Student: How can a small helical binder grip a site where hydrophobic side chains lie among charged ones? The target is the iron dependent repressor metal binding and dimerisation domain-containing protein from Caldivirga.

Target sequence: MVDLEDITVRELEYLRVINEEDSPISITSLSRKLGRSASSVYEEVNHLISKGLVCKGPEGVYLSSDGKMLLELVDNSHRIIETWLVGLGFSVDEACRLASKMETTMPIEVLRKLYEKIGKPRSCPHGKPITFSSTVINKA

Starting minibinder: SRALRKIVLARIILILGPSSPAANEMLESFAREAERKIDSASEEELRDMLDYAEAVLEAVERYPEDFDPRLVERVRRLRERIRRRLQ

Computed backbone of the complex, before any changes:
Amino acid sequence: MVDLEDITVRELEYLRVINEEDSPISITSLSRKLGRSASSVYEEVNHLISKGLVCKGPEGVYLSSDGKMLLELVDNSHRIIETWLVGLGFSVDEACRLASKMETTMPIEVLRKLYEKIGKPRSCPHGKPITFSSTVINKA
Amino acid sequence: SRALRKIVLARIILILGPSSPAANEMLESFAREAERKIDSASEEELRDMLDYAEAVLEAVERYPEDFDPRLVERVRRLRERIRRRLQ
Repeated sequence: MVDLEDITVRELEYLRVINEEDSPISITSLSRKLGRSASSVYEEVNHLISKGLVCKGPEGVYLSSDGKMLLELVDNSHRIIETWLVGLGFSVDEACRLASKMETTMPIEVLRKLYEKIGKPRSCPHGKPITFSSTVINKA
Repeated sequence: SRALRKIVLARIILILGPSSPAANEMLESFAREAERKIDSASEEELRDMLDYAEAVLEAVERYPEDFDPRLVERVRRLRERIRRRLQ
């Protein structure tokens, strides 16, 4: 069974904020956006670099190809789970909250069958696309 | 890296749910890119290509009927070329 449980909520939070930028982001800017100390942000960014999910360049930090692929996978997992839960009768707000707890721990083989079962939706209840990129090796 | 293998395998497995054509497209995109870059790739790039190829072949092993056998053989040949470059 394949899942992503070795990726933490904190790690995803950082990756998402870094991904919001079209260009490399400084530690100072990232600290402001996350509401955390510069030393804490520096430590976590170095951790993400060591995992190969974040790159450091002269103008700041940005996601590696691995980091981008991971976020796409997690976002699609969330949107699939969220869509399923709304179909079971949960409100959109509750479905979103529950999907956040499940997005990295649901075995991918289960998620695949679930996606087929709910009709392969093109978008989630929030109107976000459920998309699958064919990009394989990508360099920022 | 080890993260790349896991991420790539998970993406391929998930894509097979909605579309075998999309999964095969993903493999073809990899093969074309690797063939273009392999002779000039750095050691780090070669290791990433190898990690991707291993993830692809693991997915093929689990779901052999969903993949184009010509494409699978193309990826197998690429894995051997990459291994030789890394020796």

Tutor: It has to cover nonpolar surface while leaving each charge with a partner or access to water. The starting design lays helix 1 against target M69, L70, L73, I108 and F132, with salt bridges to target D6 and E72 nearby. Every structure and binding effect here is a computer prediction, not a measurement.

Student: What happens with I7H, F30V and R62H together?

Tutor: Binder I7 rests against target D66, M69 and L70, binder F30 meets target I137, and binder R62 pairs with target E109. Predicted affinity is far lower, and the variant has no reliable placement. Lost hydrophobic contact and a lost charge pair could both contribute.

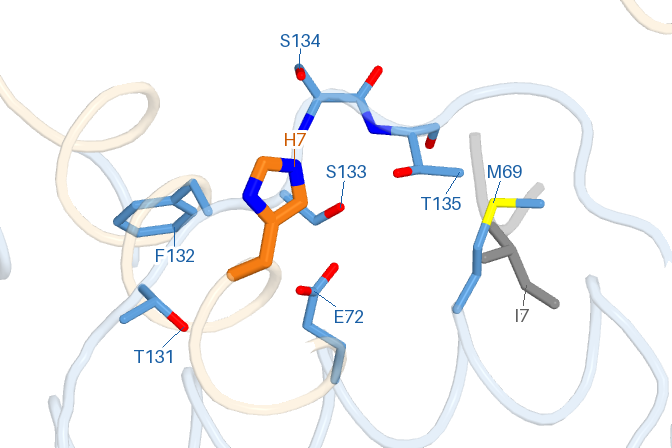
I7H overlaid on the earlier pose near target M69, E72 and F132, with the old side chain gray, the new one orange and target residues blue. In every panel, a dashed line is a polar contact in that particular model; the text goes by what most predictions agree on, which may be fewer bonds.

Student: And A10E, M26V and E33D?

Tutor: Binder A10 sits against target I108. On helix 2, M26 grazes target S134 and E33 has no lasting partner. The modelled interface deteriorates sharply, leaving no dependable arrangement. A carboxylate beside a hydrophobic side chain is a plausible cause, though it isn't isolated.

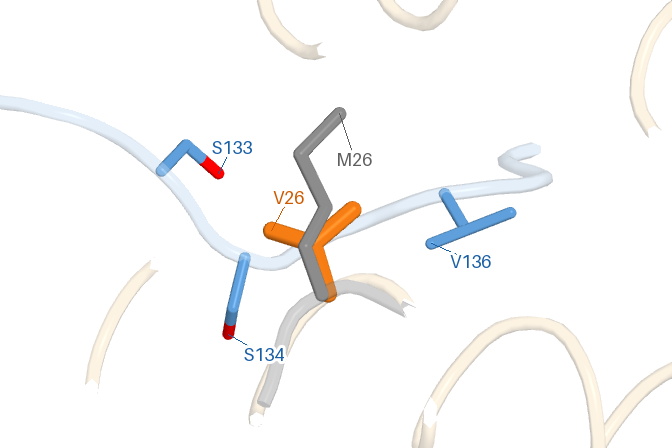
M26V overlaid on the earlier pose, with target S133, S134 and V136.

Student: What about I7L alone?

Tutor: This swaps the isoleucine facing target D66, M69 and L70 for its isomer. Predicted affinity decreases greatly, and the binder's position becomes uncertain. Leucine is similarly hydrophobic but branches farther from the backbone, so shape probably matters here.

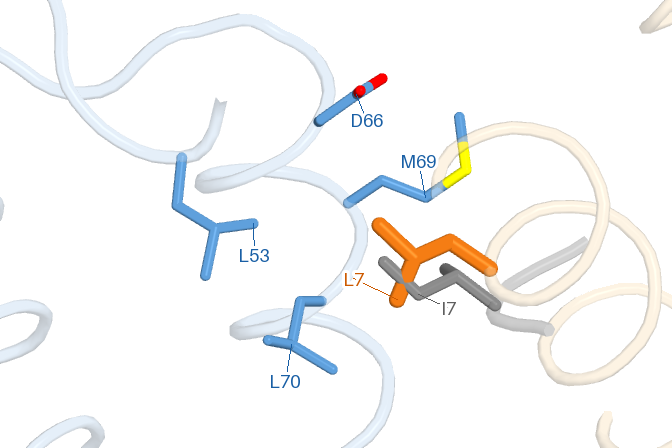
I7L with target L53, D66, M69 and L70.

Student: How do L14A, P18G and S29Q fare?

Tutor: Binder L14 nestles among target L111, R112 and F132. Binder P18 touches target Y115 and hydrogen-bonds through its backbone to target K120, while binder S29 skims target S134 and V136. Predicted affinity is much lower, with no trustworthy docking. Alanine may leave a cavity, and glycine may loosen the end of helix 1.

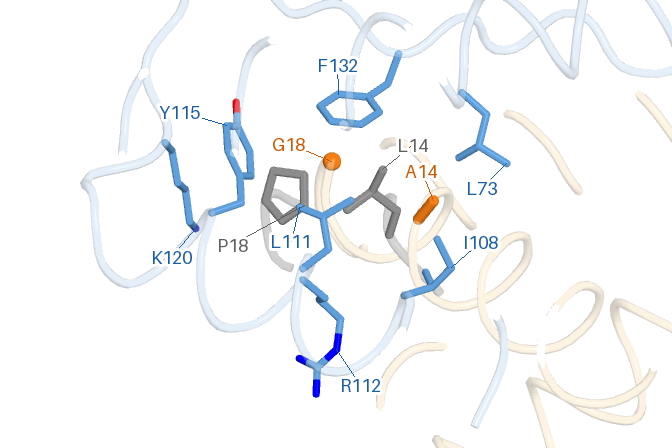
L14A and P18G overlaid on the earlier pose, with target L111, R112, Y115 and F132.

Student: What do P18E, P21A and D48E do?

Tutor: Of these binder residues, only P18 has steady partners, target Y115 and K120. The modelled interface improves, making this variant the current lead. Binder E18 keeps the backbone bond to target K120, hydrogen-bonds to target Y115 and lies against target F132. Binder I13 gains target R112, while binder S1 loses its bond to target D66. Glutamate's polar tip and nonpolar stem may suit this aromatic edge, but all three mutations carry forward and share the credit.

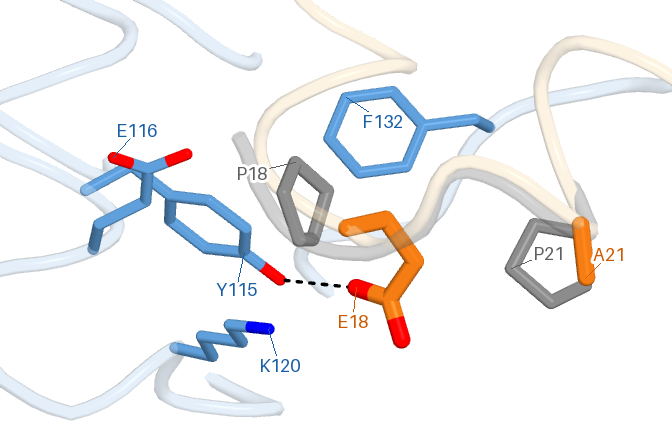
P18E and P21A with target Y115, E116, K120 and F132.

Student: Starting from there, what about F30M?

Tutor: The ring of F30, on binder helix 2, leans on target I137. With methionine, predicted affinity decreases. M30 finds no stable target contact, although binder L14 picks up target I108. A flexible chain may fill this space less well than the ring.

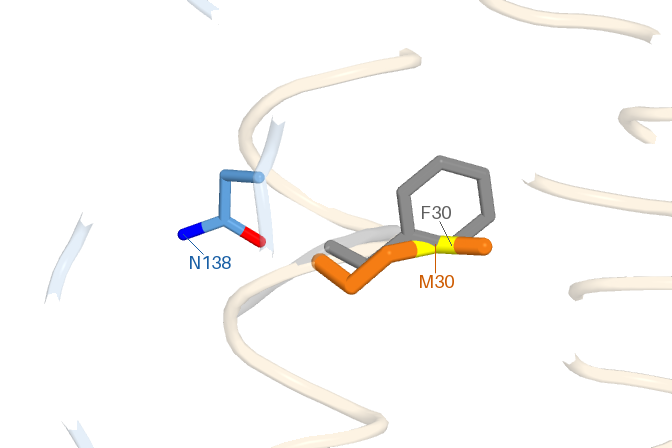
F30M near target N138, with the old binder overlaid on the new pose.

Student: And K6L, A10S and Y52N?

Tutor: Binder K6 forms salt bridges with target D3 and D6, binder A10 meets target I108, and binder Y52 covers target I137. The modelled interface deteriorates badly, and no placement is convincing. Removing a charge beside acids and making two nonpolar contacts more polar could each be costly.

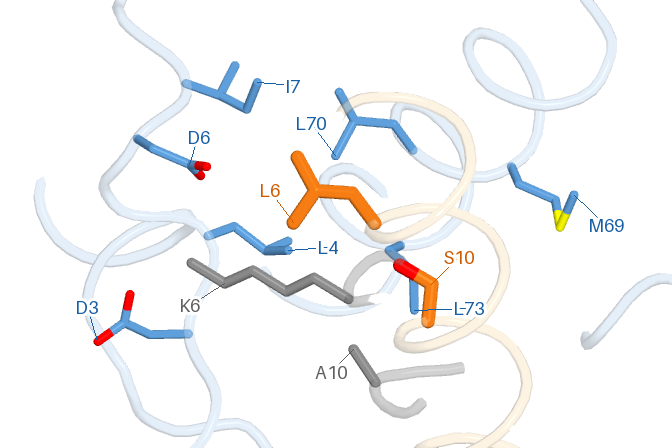
K6L and A10S overlaid on the earlier pose, with target D3, D6, L70 and L73.

Student: What comes of L14V, L16Y and S29V?

Tutor: In the current lead, L14 touches target L111 and F132, L16 touches target R112, and S29 touches target V136. Predicted affinity is far lower. The new contacts can't be read reliably, but valine may fall short of leucine's reach, or tyrosine may crowd its neighbours.

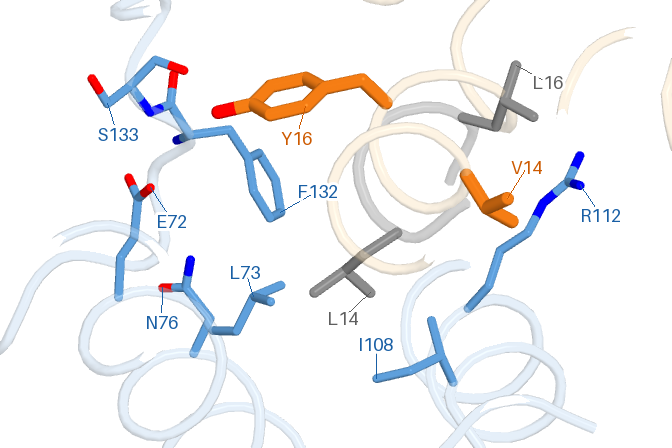
L14V and L16Y overlaid on the earlier pose, with target L73, I108, R112 and F132.

Student: Suppose L14V comes with I15P and L16Q?

Tutor: These consecutive binder residues together cover target L111, F132 and R112. There is a large decrease in predicted affinity, with no settled binding mode. Proline lacks the backbone hydrogen that a helix uses, so it may distort helix 1. L14V is suspect too, but neither variant separates it out.

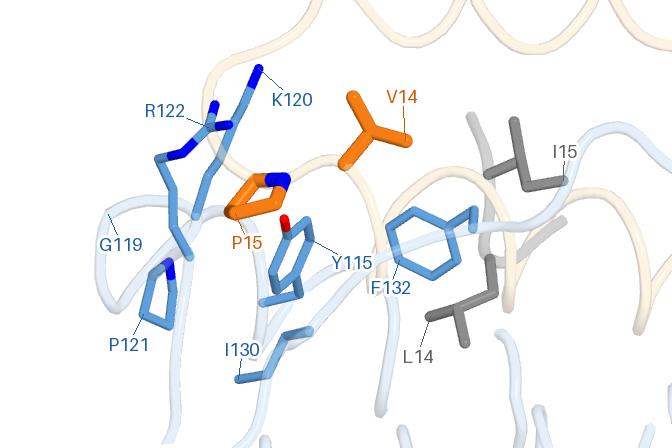
L14V and I15P overlaid on the earlier pose, with target Y115, K120 and F132.

Student: What does R62K do by itself?

Tutor: R62, on binder helix 3, makes the salt bridge to target E109. Predicted affinity is essentially unchanged, and the current lead keeps arginine. Lysine only brushes that glutamate, which suggests the bridge is dispensable, at least while the positive charge remains.

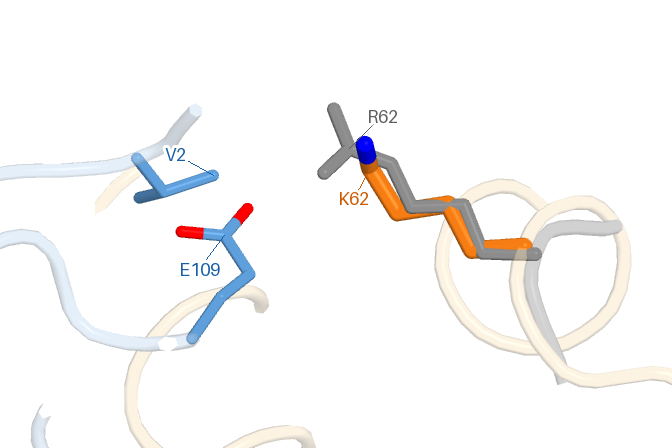
R62K with target V2 and E109.

Student: How about L4F, L16E and E18Y?

Tutor: Binder L4 contacts target D66, binder L16 contacts target R112, and binder E18 engages target Y115, K120 and F132. The modelled interface deteriorates severely, giving no credible complex. Bulky rings toward both ends of helix 1 may fit poorly, though that remains a guess.

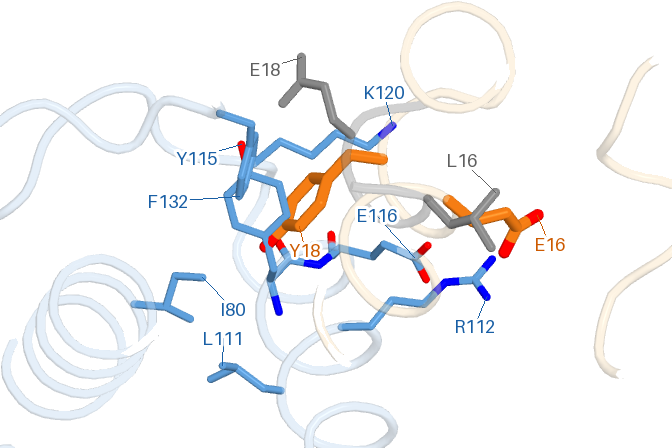
E18Y and L16E overlaid on the earlier pose, with target R112, Y115, K120 and F132.

Student: And I13E, E48D and R62E?

Tutor: Binder I13 lies across target I108, E109 and R112, binder E48 grazes target N138, and binder R62 pairs with target E109. Predicted affinity decreases steeply, and the docking is unresolved. Two new acids near target E109 probably repel it, and a hydrophobic contact goes too.

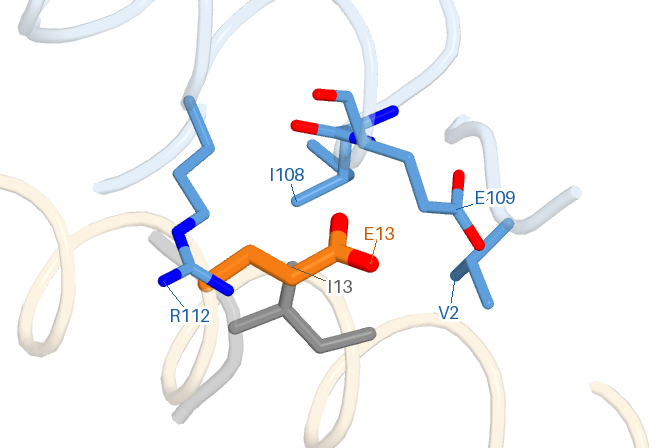
I13E overlaid on the earlier pose, with target V2, I108, E109 and R112.

Student: What happens with I15A alone?

Tutor: Binder I15 presses against target F132. Predicted affinity is higher, and this variant becomes the current lead. Alanine makes only slight contact with the ring, while binder L14 now reaches target I80. Less bulk may let the neighbouring leucine settle deeper.

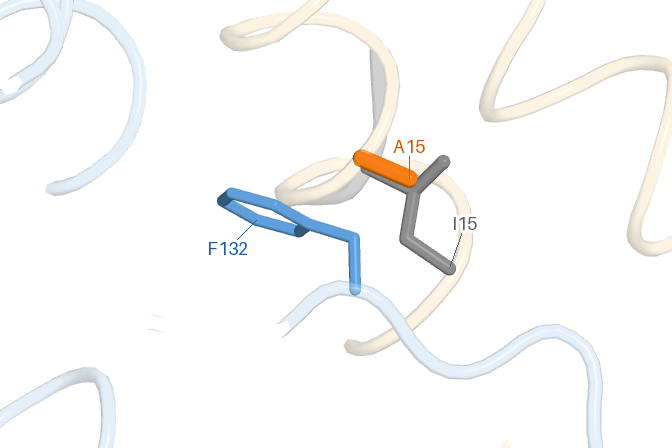
I15A with target F132.

Student: What about A10T, E18R and Y63M?

Tutor: Binder A10 now sits against target L73 and I108, binder E18 bonds to target Y115 and K120, and Y63, in a binder loop, skims target E109 and R112. Predicted affinity is much lower, and the binder sits differently. Its T10 meets target M1 and V2, its R18 pairs with target E72, and its M63 covers target I108, E109 and R112. Extra bulk at 10 or reversed charge at 18 may disfavor the earlier fit.

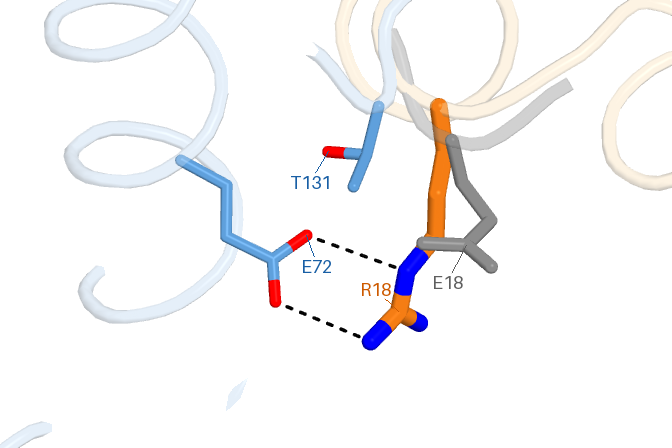
E18R with target E72 and T131, with the old binder overlaid on the new pose.

Student: And L4V, I13F and E48R?

Tutor: Binder L4 touches target D66, binder I13 touches target I108, and binder E48 just reaches target I137. The modelled interface deteriorates greatly. Binder V4 retains its partner and binder R48 forms a salt bridge with target D66, but binder F13 meets target V2 instead, and binder L16 loses target R112. The ring may be too large for isoleucine's place.

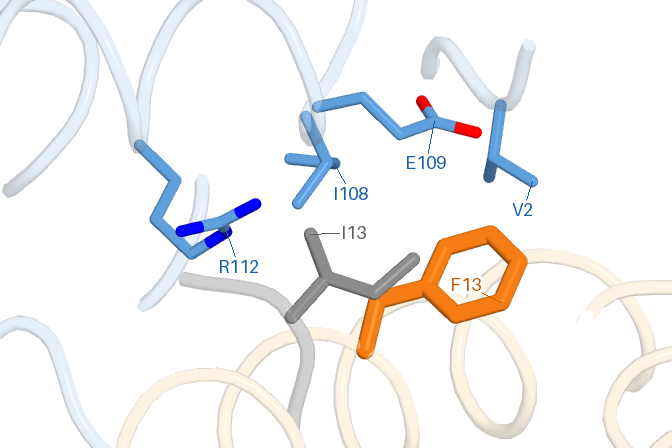
I13F with target V2, I108, E109 and R112.

Student: What does F30W do?

Tutor: Binder F30 still rests on target I137. Predicted affinity is lower with tryptophan, which holds no steady contact with the target. Since methionine also falls short, phenylalanine's particular size and shape probably matter more than hydrophobicity alone.

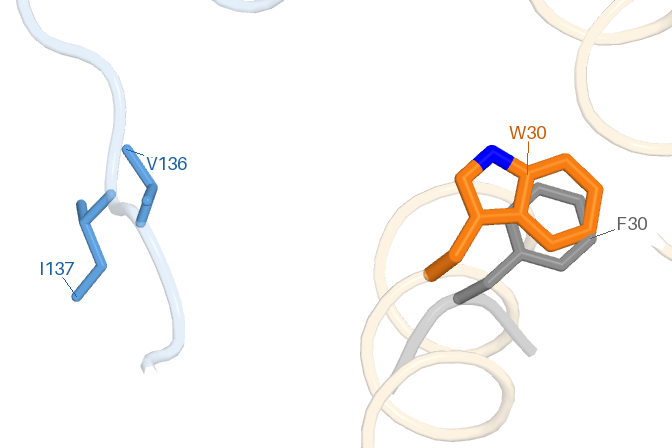
F30W with target V136 and I137.

Student: How do A3L, L16G and E48D fare?

Tutor: Binder A3 has no regular partner, binder L16 lies against target R112, and binder E48 grazes target I137. Predicted affinity increases, and all three enter the current lead. Binder L3 reaches target I7 and L53, and binder D48 contacts target I137, which binder F30 releases. Binder G16 scarcely meets target R112, but that arginine gains a backbone hydrogen bond from binder I13, contact with binder Y63 and a salt bridge with binder D66. Wider hydrophobic coverage and room for the arginine are both plausible reasons.

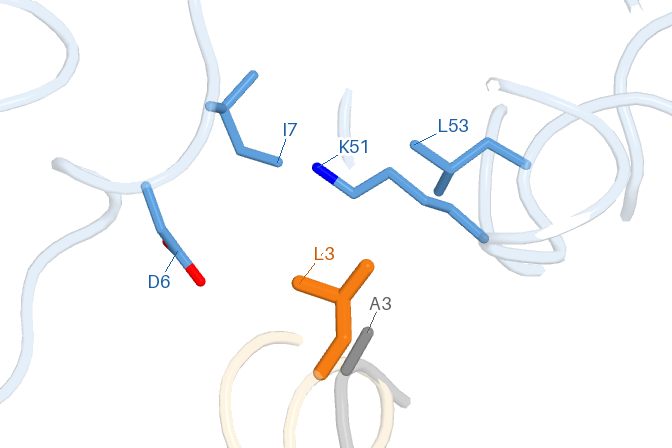
A3L with target D6, I7, K51 and L53.

Student: What about K6I, G16M and G17P?

Tutor: Binder K6 pairs with target D6, touches target L4 and bonds to the backbone of target D3. Binder G16 brushes target R112, and the backbone of binder G17 bonds to target K120. Predicted affinity is far lower, with no reliable placement. Isoleucine cannot replace lysine's polar bonds, methionine may crowd the arginine, and proline may bend the helix end.

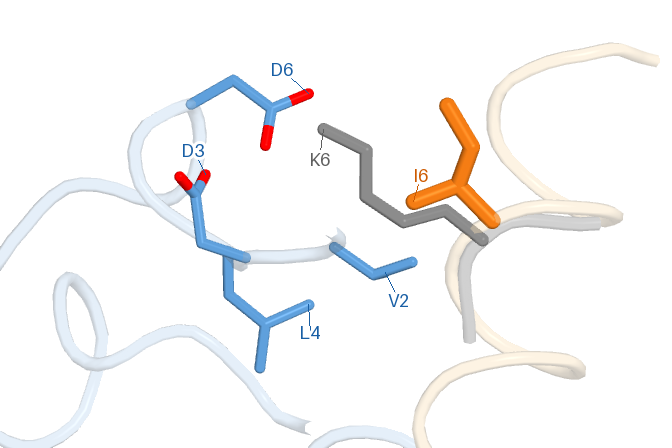
K6I overlaid on the earlier pose, with target V2, D3, L4 and D6.

Student: Which design is best overall?

Tutor: The variant that adds A3L, L16G and E48D, whose predicted affinity is far higher than the starting design's and whose interface is modelled with confidence. Position 48 is back to aspartate, so the net mutations are A3L, I15A, L16G, P18E and P21A.

Final sequence: SRLLRKIVLARIILAGGESSAAANEMLESFAREAERKIDSASEEELRDMLDYAEAVLEAVERYPEDFDPRLVERVRRLRERIRRRLQ

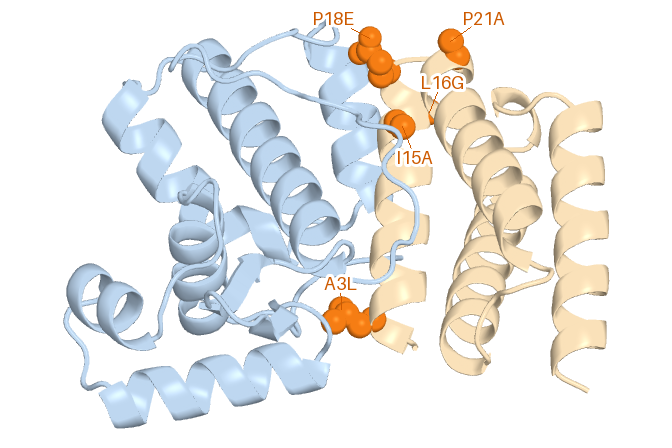
The whole final complex, with the target pale blue, the binder pale orange and side chains that differ from the start as orange spheres.

Student: So what does this target want from a binder?

Tutor: The predictions favor a closely fitted hydrophobic face on helix 1: L3 against target I7 and L53, I7 against target M69 and L70, a small A10 and an aliphatic I13 against target I108, and L14 reaching target I80, L111 and F132. Polar binder residues border it, with K6 pairing with target D6, E18 bonding to target Y115, and R11, never mutated, pairing with target E72. Small side chains are favored at binder position 15 and perhaps 16, beside target F132 and R112.

Single mutations argue for keeping binder I7 and F30, while position 62 accepts lysine as well as arginine. Less directly, the combined variants suggest avoiding acids at binder positions 10 and 13, a shorter side chain at 14, loss of the positive charge at 6, and proline at 15 or 17.